# A two-helix minibinder against a thioesterase domain-containing protein

The starting design is a 64-residue minibinder that lays two helices against its target, a thioesterase domain-containing protein from Atheliaceae.

Target sequence: MSKQKDNASEDASRIAGNVSLDLKEFIALQFKDIMVNKTGIGFAQSVGTRFTLTEISWLKKPEEPERMEARVVMEGIVDDDMANSWGNLHGGCTAYLADICTTMALLTFDMLTDGYRGSVSQALNMMYHSPASIGDKLRIVNTTMTVGSRAMSARCEIWNETHHRLVASAVHAKMVPSMPKQKAQL

Starting binder sequence: MSRVERLEREFYRTLAILMDMQREVQRRLDGEDRERIAREFDEIIRDFHRLYLRARRVLEEEER

The two are predicted to dock like this:
């Protein structure tokens, strides 16, 4: 029996939200894999792996109830290797978290709609609102904004749960790349 | 467990394997081959997912 199956089932049973257990398992696995692959290669591996998925939901948009949004939430603690020289959450780490976490919301949307799109980042627009110190608990809330055939975007809000303040917000825009044109040979 | 639920479980588990394969192959390739093969994997994965959705609809209709 695959270790992948056992770990995903155990982790997924703790994730809140109204999507199936199988989808929760899948998204949890992809979240782990985007941070650390099986060969151990990945950007900021020690940071990302300390964040836990806490919710995956499929919701009506409040402003347009005939439309749906995916909501994905993660939580984690600010640690030494996430901080700048002043002991506050580094802006680069904040952007890294927004990047990977909004990607999980977009993936969830794909799974619940027309299927996997395979996209690359076009823009990540960050706004930094307040600091978070080492030891503070972060809550990272991601919701899909628009998902079309080629272009998609998701919103991220990073909250300091220890001090109840908005740390950062972001919009991540992604795009399905154009198909490469066939070359003369192969 | 229903036929639809079993199909969904097997689909997500298979999809995870395909995406893992894509990541491993992509890491071992260089340059334009890496990007091209990654996109080809994306296309195959997308087609597999759409096939699953069609199959799922058929099973749901049969269970009505």
């Amino acid at each position: 029996m695959s270790k992948q199956k056992d770990n995903a089932s155990e982790d997924a049973s703790r994730i809140a939200g109204n999507v199936s257990l199988d989808l929760k398992e899948f998204i949890a696995l992809q979240f782990k894999d985007i941070m650390v692959n099986k060969t151990g290669i990945g950007f900021a591996q020690s940071v990302g792996t300390r964040f836990t998925l806490t919710e995956i939901s499929w919701l009506k948009k409040p402003e347009e109830p005939e439309r749906m949004e995916a909501r994905v939430v993660m939580e984690g603690i600010v640690d030494d290797d996430m901080a700048n020289s002043w002991g506050n959450l580094h802006g680069g780490c904040t952007a890294y978290l927004a990047d990977i976490c909004t990607t999980m919301a977009l993936l969830t949307f794909d799974m619940l709609t027309d299927g996997y799109r395979g996209s690359v980042s076009q823009a990540l627009n960050m706004m930094y609102h307040s600091p978070a110190s080492i030891g503070d608990k972060l809550r990272i809330v991601n919701t899909t904004m628009t998902v079309g055939s080629r272009a998609m975007s998701a919103r991220c809000e990073i909250w300091n749960e220890t001090h109840h303040r908005l740390v950062a917000s972001a919009v991540h825009a992604k795009m399905v790349p154009s198909m490469p044109k066939q070359k003369a040979q192969l | 467990m229903s036929r639809v639920e079993r199909l969904e479980r097997e689909f997500y588990r298979t999809l995870a394997i395909l995406m893992d394969m894509q990541r491993e192959v992509q890491r071992r390739l260089d340059g334009e081959d890496r990007e091209r093969i990654a996109r080809e994997f994306d296309e195959i994965i997308r087609d597999f997912h759409r096939l699953y959705l069609r199959a799922r609809r058929v099973l749901e209709e049969e269970e009505r």

All structures and binding effects here come from computation, not measurement.

On helix 1, the binder's Tyr12, Leu15, Ala16 and Met19 gather around target Phe26. Salt bridges flank this cluster, joining binder Arg9, Asp20 and Arg23 to target Asp22, Lys38 and Asp33, respectively. Helix 2 follows the target loop carrying Asp114 and Tyr116 and reaches another loop at target Met179 and Pro180. Each step mutates the best design so far.

## Around target Phe26 and the neighbouring loops

The first step puts lysine in place of both Leu15 and Arg46 of the binder. The leucine rests against target Phe26 and Met111, and the arginine hydrogen-bonds to the backbone of target Tyr116. With both lysines present, the binder's hold is predicted to loosen.

Lys15 keeps the leucine's neighbours, but Lys46 finds no lasting partner. The binder shifts: its Phe11 meets target Met111, while its Ile45 and His49 lose their contacts with target Tyr116. A charge in a greasy patch is a plausible cost, though neither mutation is tested alone. Both are dropped.

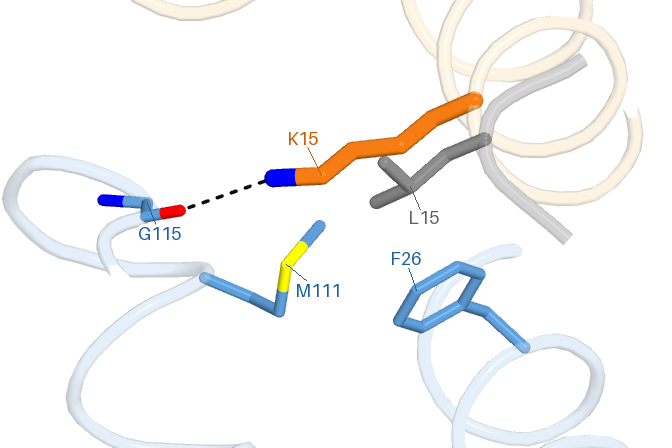
Lysine in place of binder Leu15, with the old side chain gray, the new one orange, and target Phe26, Met111 and Gly115 blue. These views use one predicted model apiece and draw its polar contacts as dashes; the discussion ignores those that don't recur across predictions.

Next comes histidine in place of binder Arg46, the residue bonded to the backbone of target Tyr116. Built from the starting design, this variant is modelled as neither stronger nor weaker. Histidine preserves the hydrogen bond and leans on target Arg117, suggesting that a shorter polar side chain can do the same job. Arginine stays.

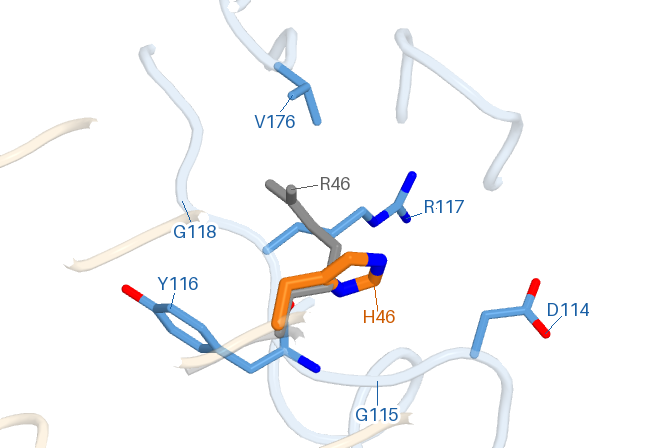
Histidine in place of binder Arg46, near target Tyr116, Arg117 and Gly118.

Binder Glu32, on helix 2, has no settled contact with the target. Arginine in place of Glu32 leaves an equally good binder in the prediction. The arginine finds no partner either, which probably explains why reversing the charge matters so little. It is not kept.

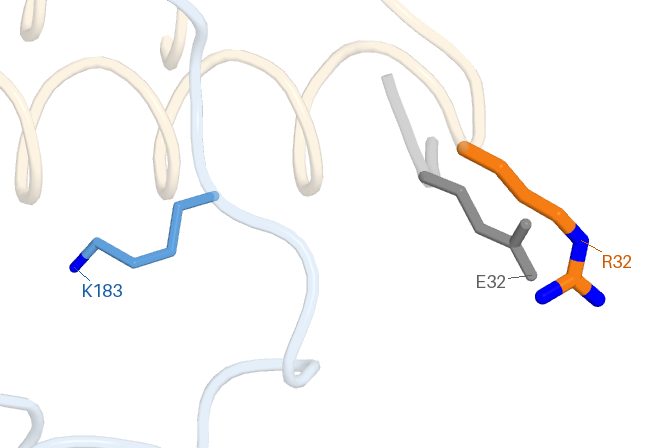
Arginine in place of binder Glu32, shown with target Lys183.

The next step puts histidine in place of binder Tyr12, whose ring lies against target Asp22, Leu23, Phe26 and Met111. Predicted binding goes down. Histidine still touches target Asp22 and Phe26 but loses Leu23 and Met111, while binder Glu8 settles against target Asp22. The smaller, more polar ring likely covers this hydrophobic surface less well, and tyrosine remains.

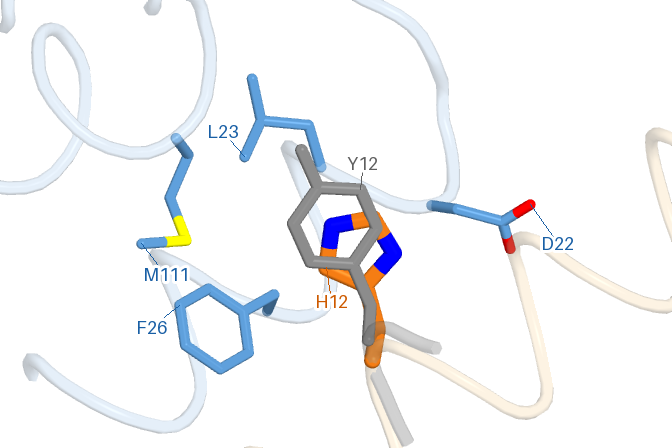
Histidine in place of binder Tyr12, among target Asp22, Leu23, Phe26 and Met111.

Glutamine in place of binder Arg46 again changes a hydrogen-bond donor to the backbone of target Tyr116. With glutamine there, the binder's grip is expected to hold steady. The amide makes the same bond, so this contact appears not to need a positive charge. Histidine and glutamine both preserve it, whereas lysine in the double mutant does not. The starting design remains the best so far.

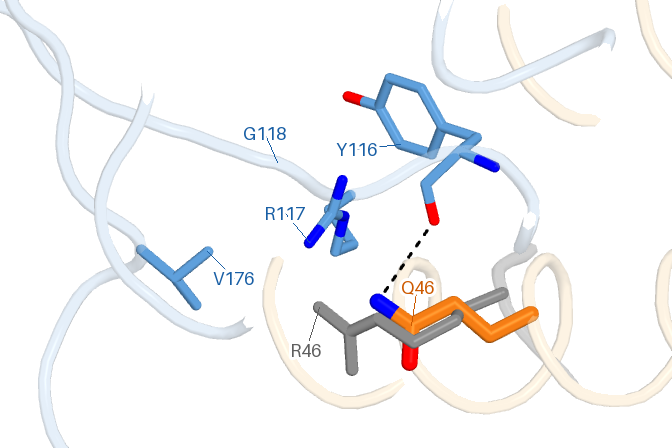
Glutamine in place of binder Arg46, beside target Tyr116, Arg117, Gly118 and Val176.

Aspartate in place of binder Glu32 shortens a side chain that has no regular target partner. The variant is computed to bind about as well as the starting design. Aspartate just grazes target Lys183, and binder Glu8 comes to rest on target Asp22. Such a glancing encounter between opposite charges probably adds little, and the mutation is set aside.

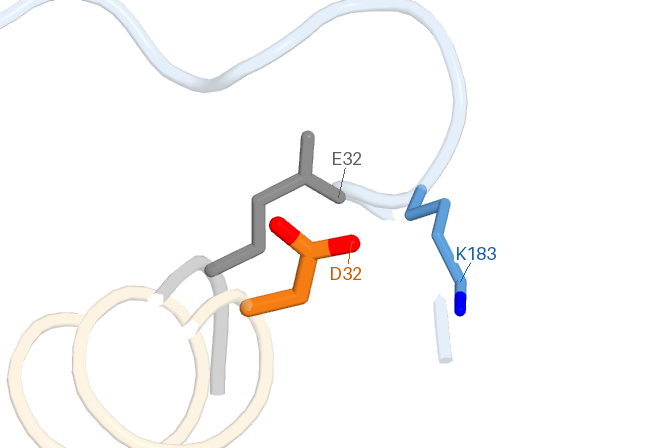
Aspartate in place of binder Glu32 near target Lys183, with the old binder overlaid on the new pose.

## Beside target Tyr116 and Asp114

Binder Met19 sits on helix 1 against target Phe26, Gln30 and Tyr116. Phenylalanine in place of Met19 makes for a stronger predicted binder. The ring touches those same residues, and farther along the helix binder Arg27 gains contact with target Ile41. Since position 19 keeps its partners, the likely gain is in fit: a rigid aromatic ring may suit two aromatic neighbours better than flexible methionine does. Phe19 is carried forward.

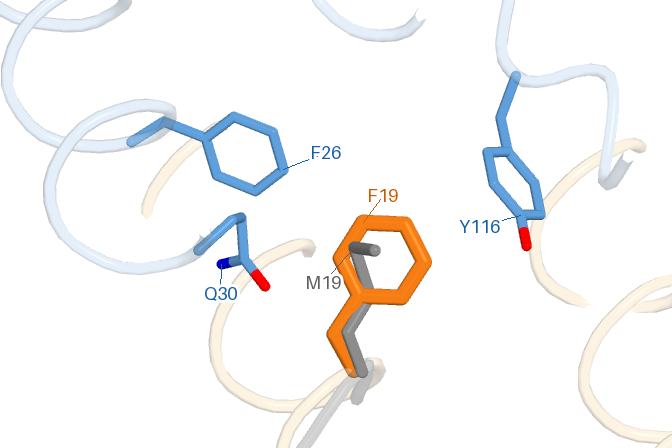
Phenylalanine in place of binder Met19, with target Phe26, Gln30 and Tyr116.

On helix 2, the next mutation is arginine in place of binder Leu53, which lies against target Asp114. Computed binding goes up. Arginine forms a salt bridge with that aspartate, hydrogen-bonds to the backbone of target Leu112 and rests on target Thr113.

Other contacts adjust too. Binder His49 moves a hydrogen bond from the backbone of target Tyr116 to that of Met111, and binder Arg46 loses one to the backbone of target Arg117. Binder Phe19 reaches target Leu107, and binder Glu8 meets target Asp22. Arginine probably helps because it can satisfy an acidic side chain and exposed backbone, which leucine cannot. Arg53 joins Phe19 in the best design so far.

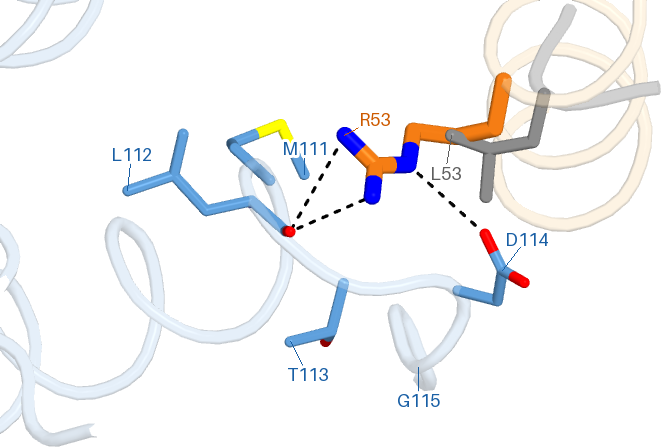
Arginine in place of binder Leu53, alongside target Met111 through Gly115.

## Along helix 1

Phenylalanine in place of binder Tyr12 removes the hydroxyl from the ring touching target Asp22, Leu23, Phe26 and Met111. With this mutation, the binder's hold is predicted to stay about the same. All those contacts survive. Read alongside the histidine variant, this suggests that the larger, hydrophobic ring matters and the hydroxyl is dispensable. Tyrosine is retained.

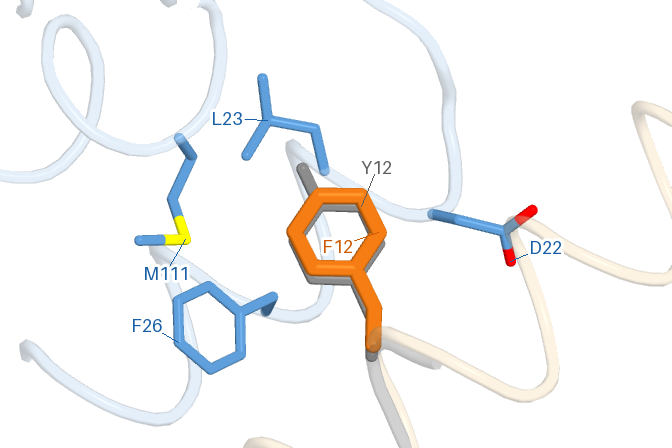
Phenylalanine in place of binder Tyr12, among target Asp22, Leu23, Phe26 and Met111.

Binder Glu5 only brushes target Asp22. The variant with glutamine in place of Glu5 is modelled as no stronger or weaker than the best design so far. Glutamine makes the same faint contact, while binder Arg27 slips off target Thr39. The two acids may be too loosely associated for removing one charge to help. Glutamate stays.

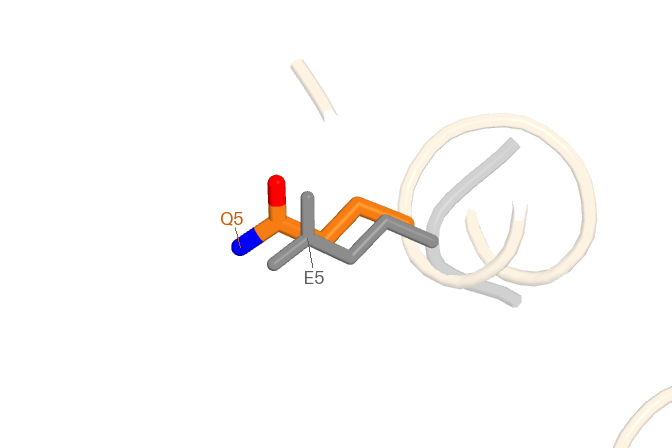
Glutamine in place of binder Glu5, with no target residue near enough to draw.

Binder Arg27 rests on target Thr39. Lysine in place of Arg27 leaves predicted binding about level. Lysine keeps that contact, and binder Arg39 picks up target Met179. Either long, positive side chain seems adequate at this edge, and the mutation is not adopted.

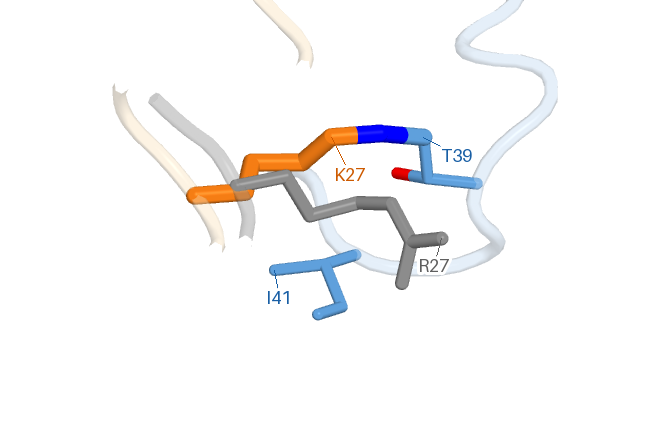
Lysine in place of binder Arg27, next to target Thr39 and Ile41.

Next is glutamine in place of binder Phe19, which now touches target Phe26, Gln30, Leu107 and Tyr116. Predicted binding falls sharply. Glutamine still meets target Phe26 and hydrogen-bonds to target Gln30 and Tyr116, but it loses Leu107. Binder Ala16 also leaves target Phe26, and binder Arg23 loses its hydrogen bond to target Gln30.

The new hydrogen bonds apparently cannot repay the lost hydrophobic packing, perhaps because an amide must give up bonds to water to make them. That reading also fits methionine, which is nonpolar but lacks the ring. Phe19 stays.

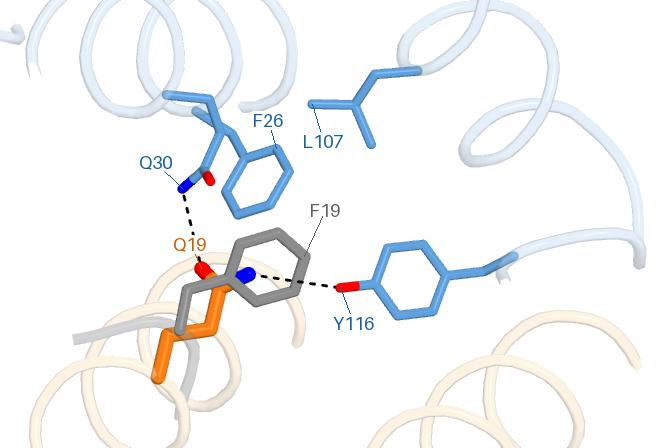
Glutamine in place of binder Phe19, with target Phe26, Gln30, Leu107 and Tyr116.

## The rims at target Pro180 and Ser20

This step combines histidine in place of binder Phe11 with tryptophan in place of binder Arg39. Phe11 has no persistent target contact, and Arg39 touches target Pro180. With both mutations present, the binder's hold is expected to tighten.

His11 also lacks a partner, while Trp39 spreads across target Val176, Pro177, Ser178, Met179 and Pro180. Binder Arg50 loses a hydrogen bond to the backbone of target Asp114. A broad ring against this largely nonpolar stretch is a plausible explanation, but no variant separates the two mutations. Both are carried forward.

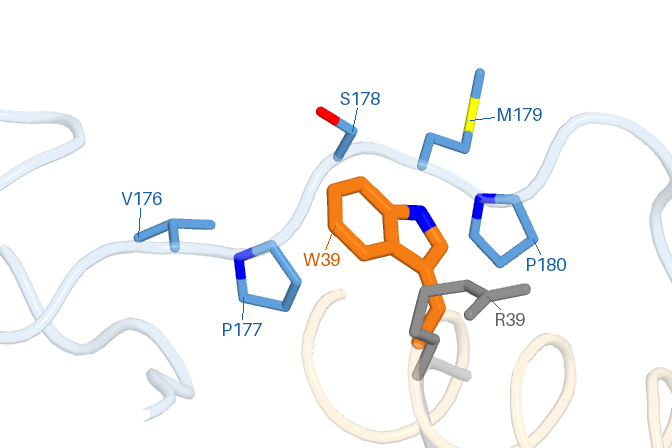
Tryptophan in place of binder Arg39, beside target Val176 through Pro180.

Binder Glu8 hydrogen-bonds to target Ser20 and lies against target Asp22, despite their shared negative charge. The variant with tyrosine in place of Glu8 is predicted to be a much weaker binder. Tyrosine loses the bond to the serine and scarcely reaches the aspartate. Helix 2 gains contacts with target Thr113, Asp114 and Gly118, but these do not compensate. The glutamate's hydrogen bond and close fit may be worth more than the repulsion costs, and Glu8 is kept.

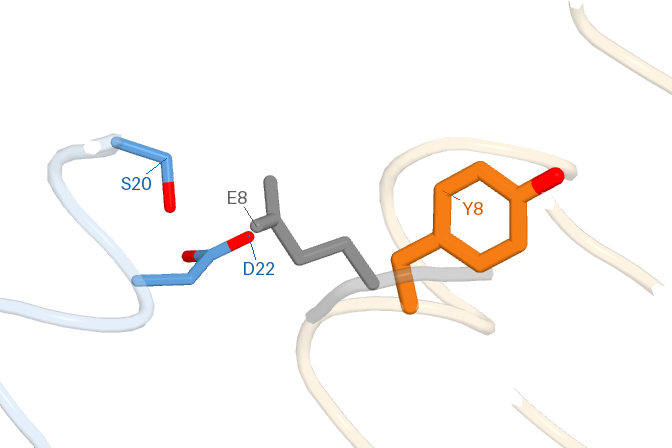
Tyrosine in place of binder Glu8, with target Ser20 and Asp22.

Another step pairs leucine in place of binder Glu35 with serine in place of binder Ile37. Glu35 touches target Pro180, while Ile37 has no stable target partner. Together the mutations leave an equally good binder in the model. Neither new residue engages the target consistently, and binder Asp42 gains contact with target Gly118. The lost proline contact may be minor, though opposing effects could cancel. Neither mutation is kept.

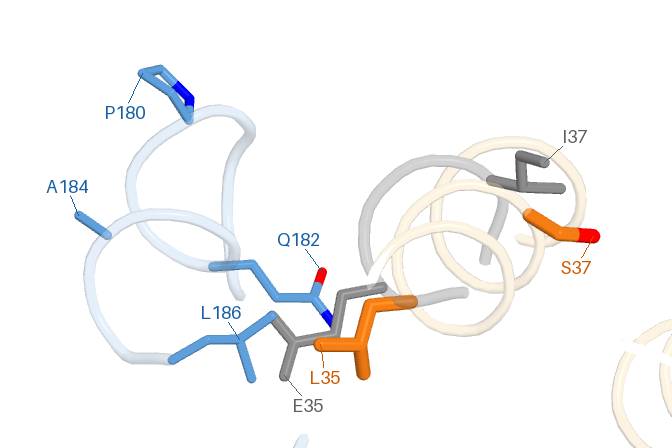
Leucine and serine in place of binder Glu35 and Ile37, respectively, with target Pro180, Gln182, Ala184 and Leu186.

## The whole interface

The best design overall carries His11, Phe19, Trp39 and Arg53. It is predicted to bind far better than the starting design, and its interface is modelled with confidence.

Final binder sequence: MSRVERLEREHYRTLAILFDMQREVQRRLDGEDRERIAWEFDEIIRDFHRLYRRARRVLEEEER

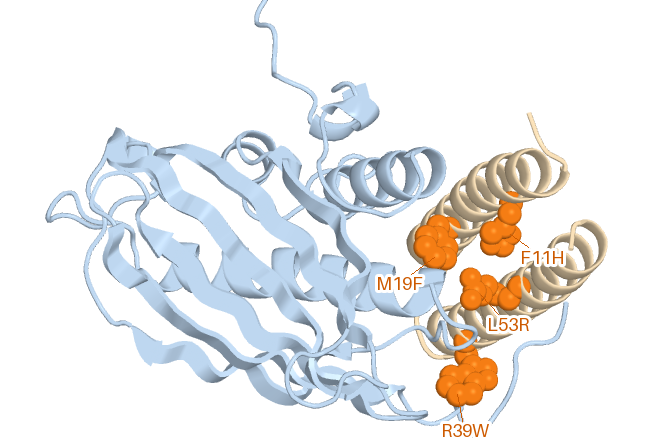
The final complex, with the target pale blue, the binder pale orange and the side chains that differ from the start as orange spheres.

The predictions favor a hydrophobic centre on helix 1 around target Phe26, with tyrosine or phenylalanine at binder position 12, phenylalanine at 19, and Leu15 and Ala16 between them. On helix 2, they favor arginine at 53 facing target Asp114, and accept arginine, histidine or glutamine at 46. They also favor tryptophan at binder position 39 along the target's Pro177 to Pro180 loop, although it is tested only together with His11. At the other rim, they favor keeping binder Glu8 bonded to target Ser20.

The changes tried at binder positions 5, 27, 32, 35 and 37 make little predicted difference. The ones to avoid, by these predictions, are smaller polar side chains at 12 or 19, the paired lysines at 15 and 46, and a bulky tyrosine at 8.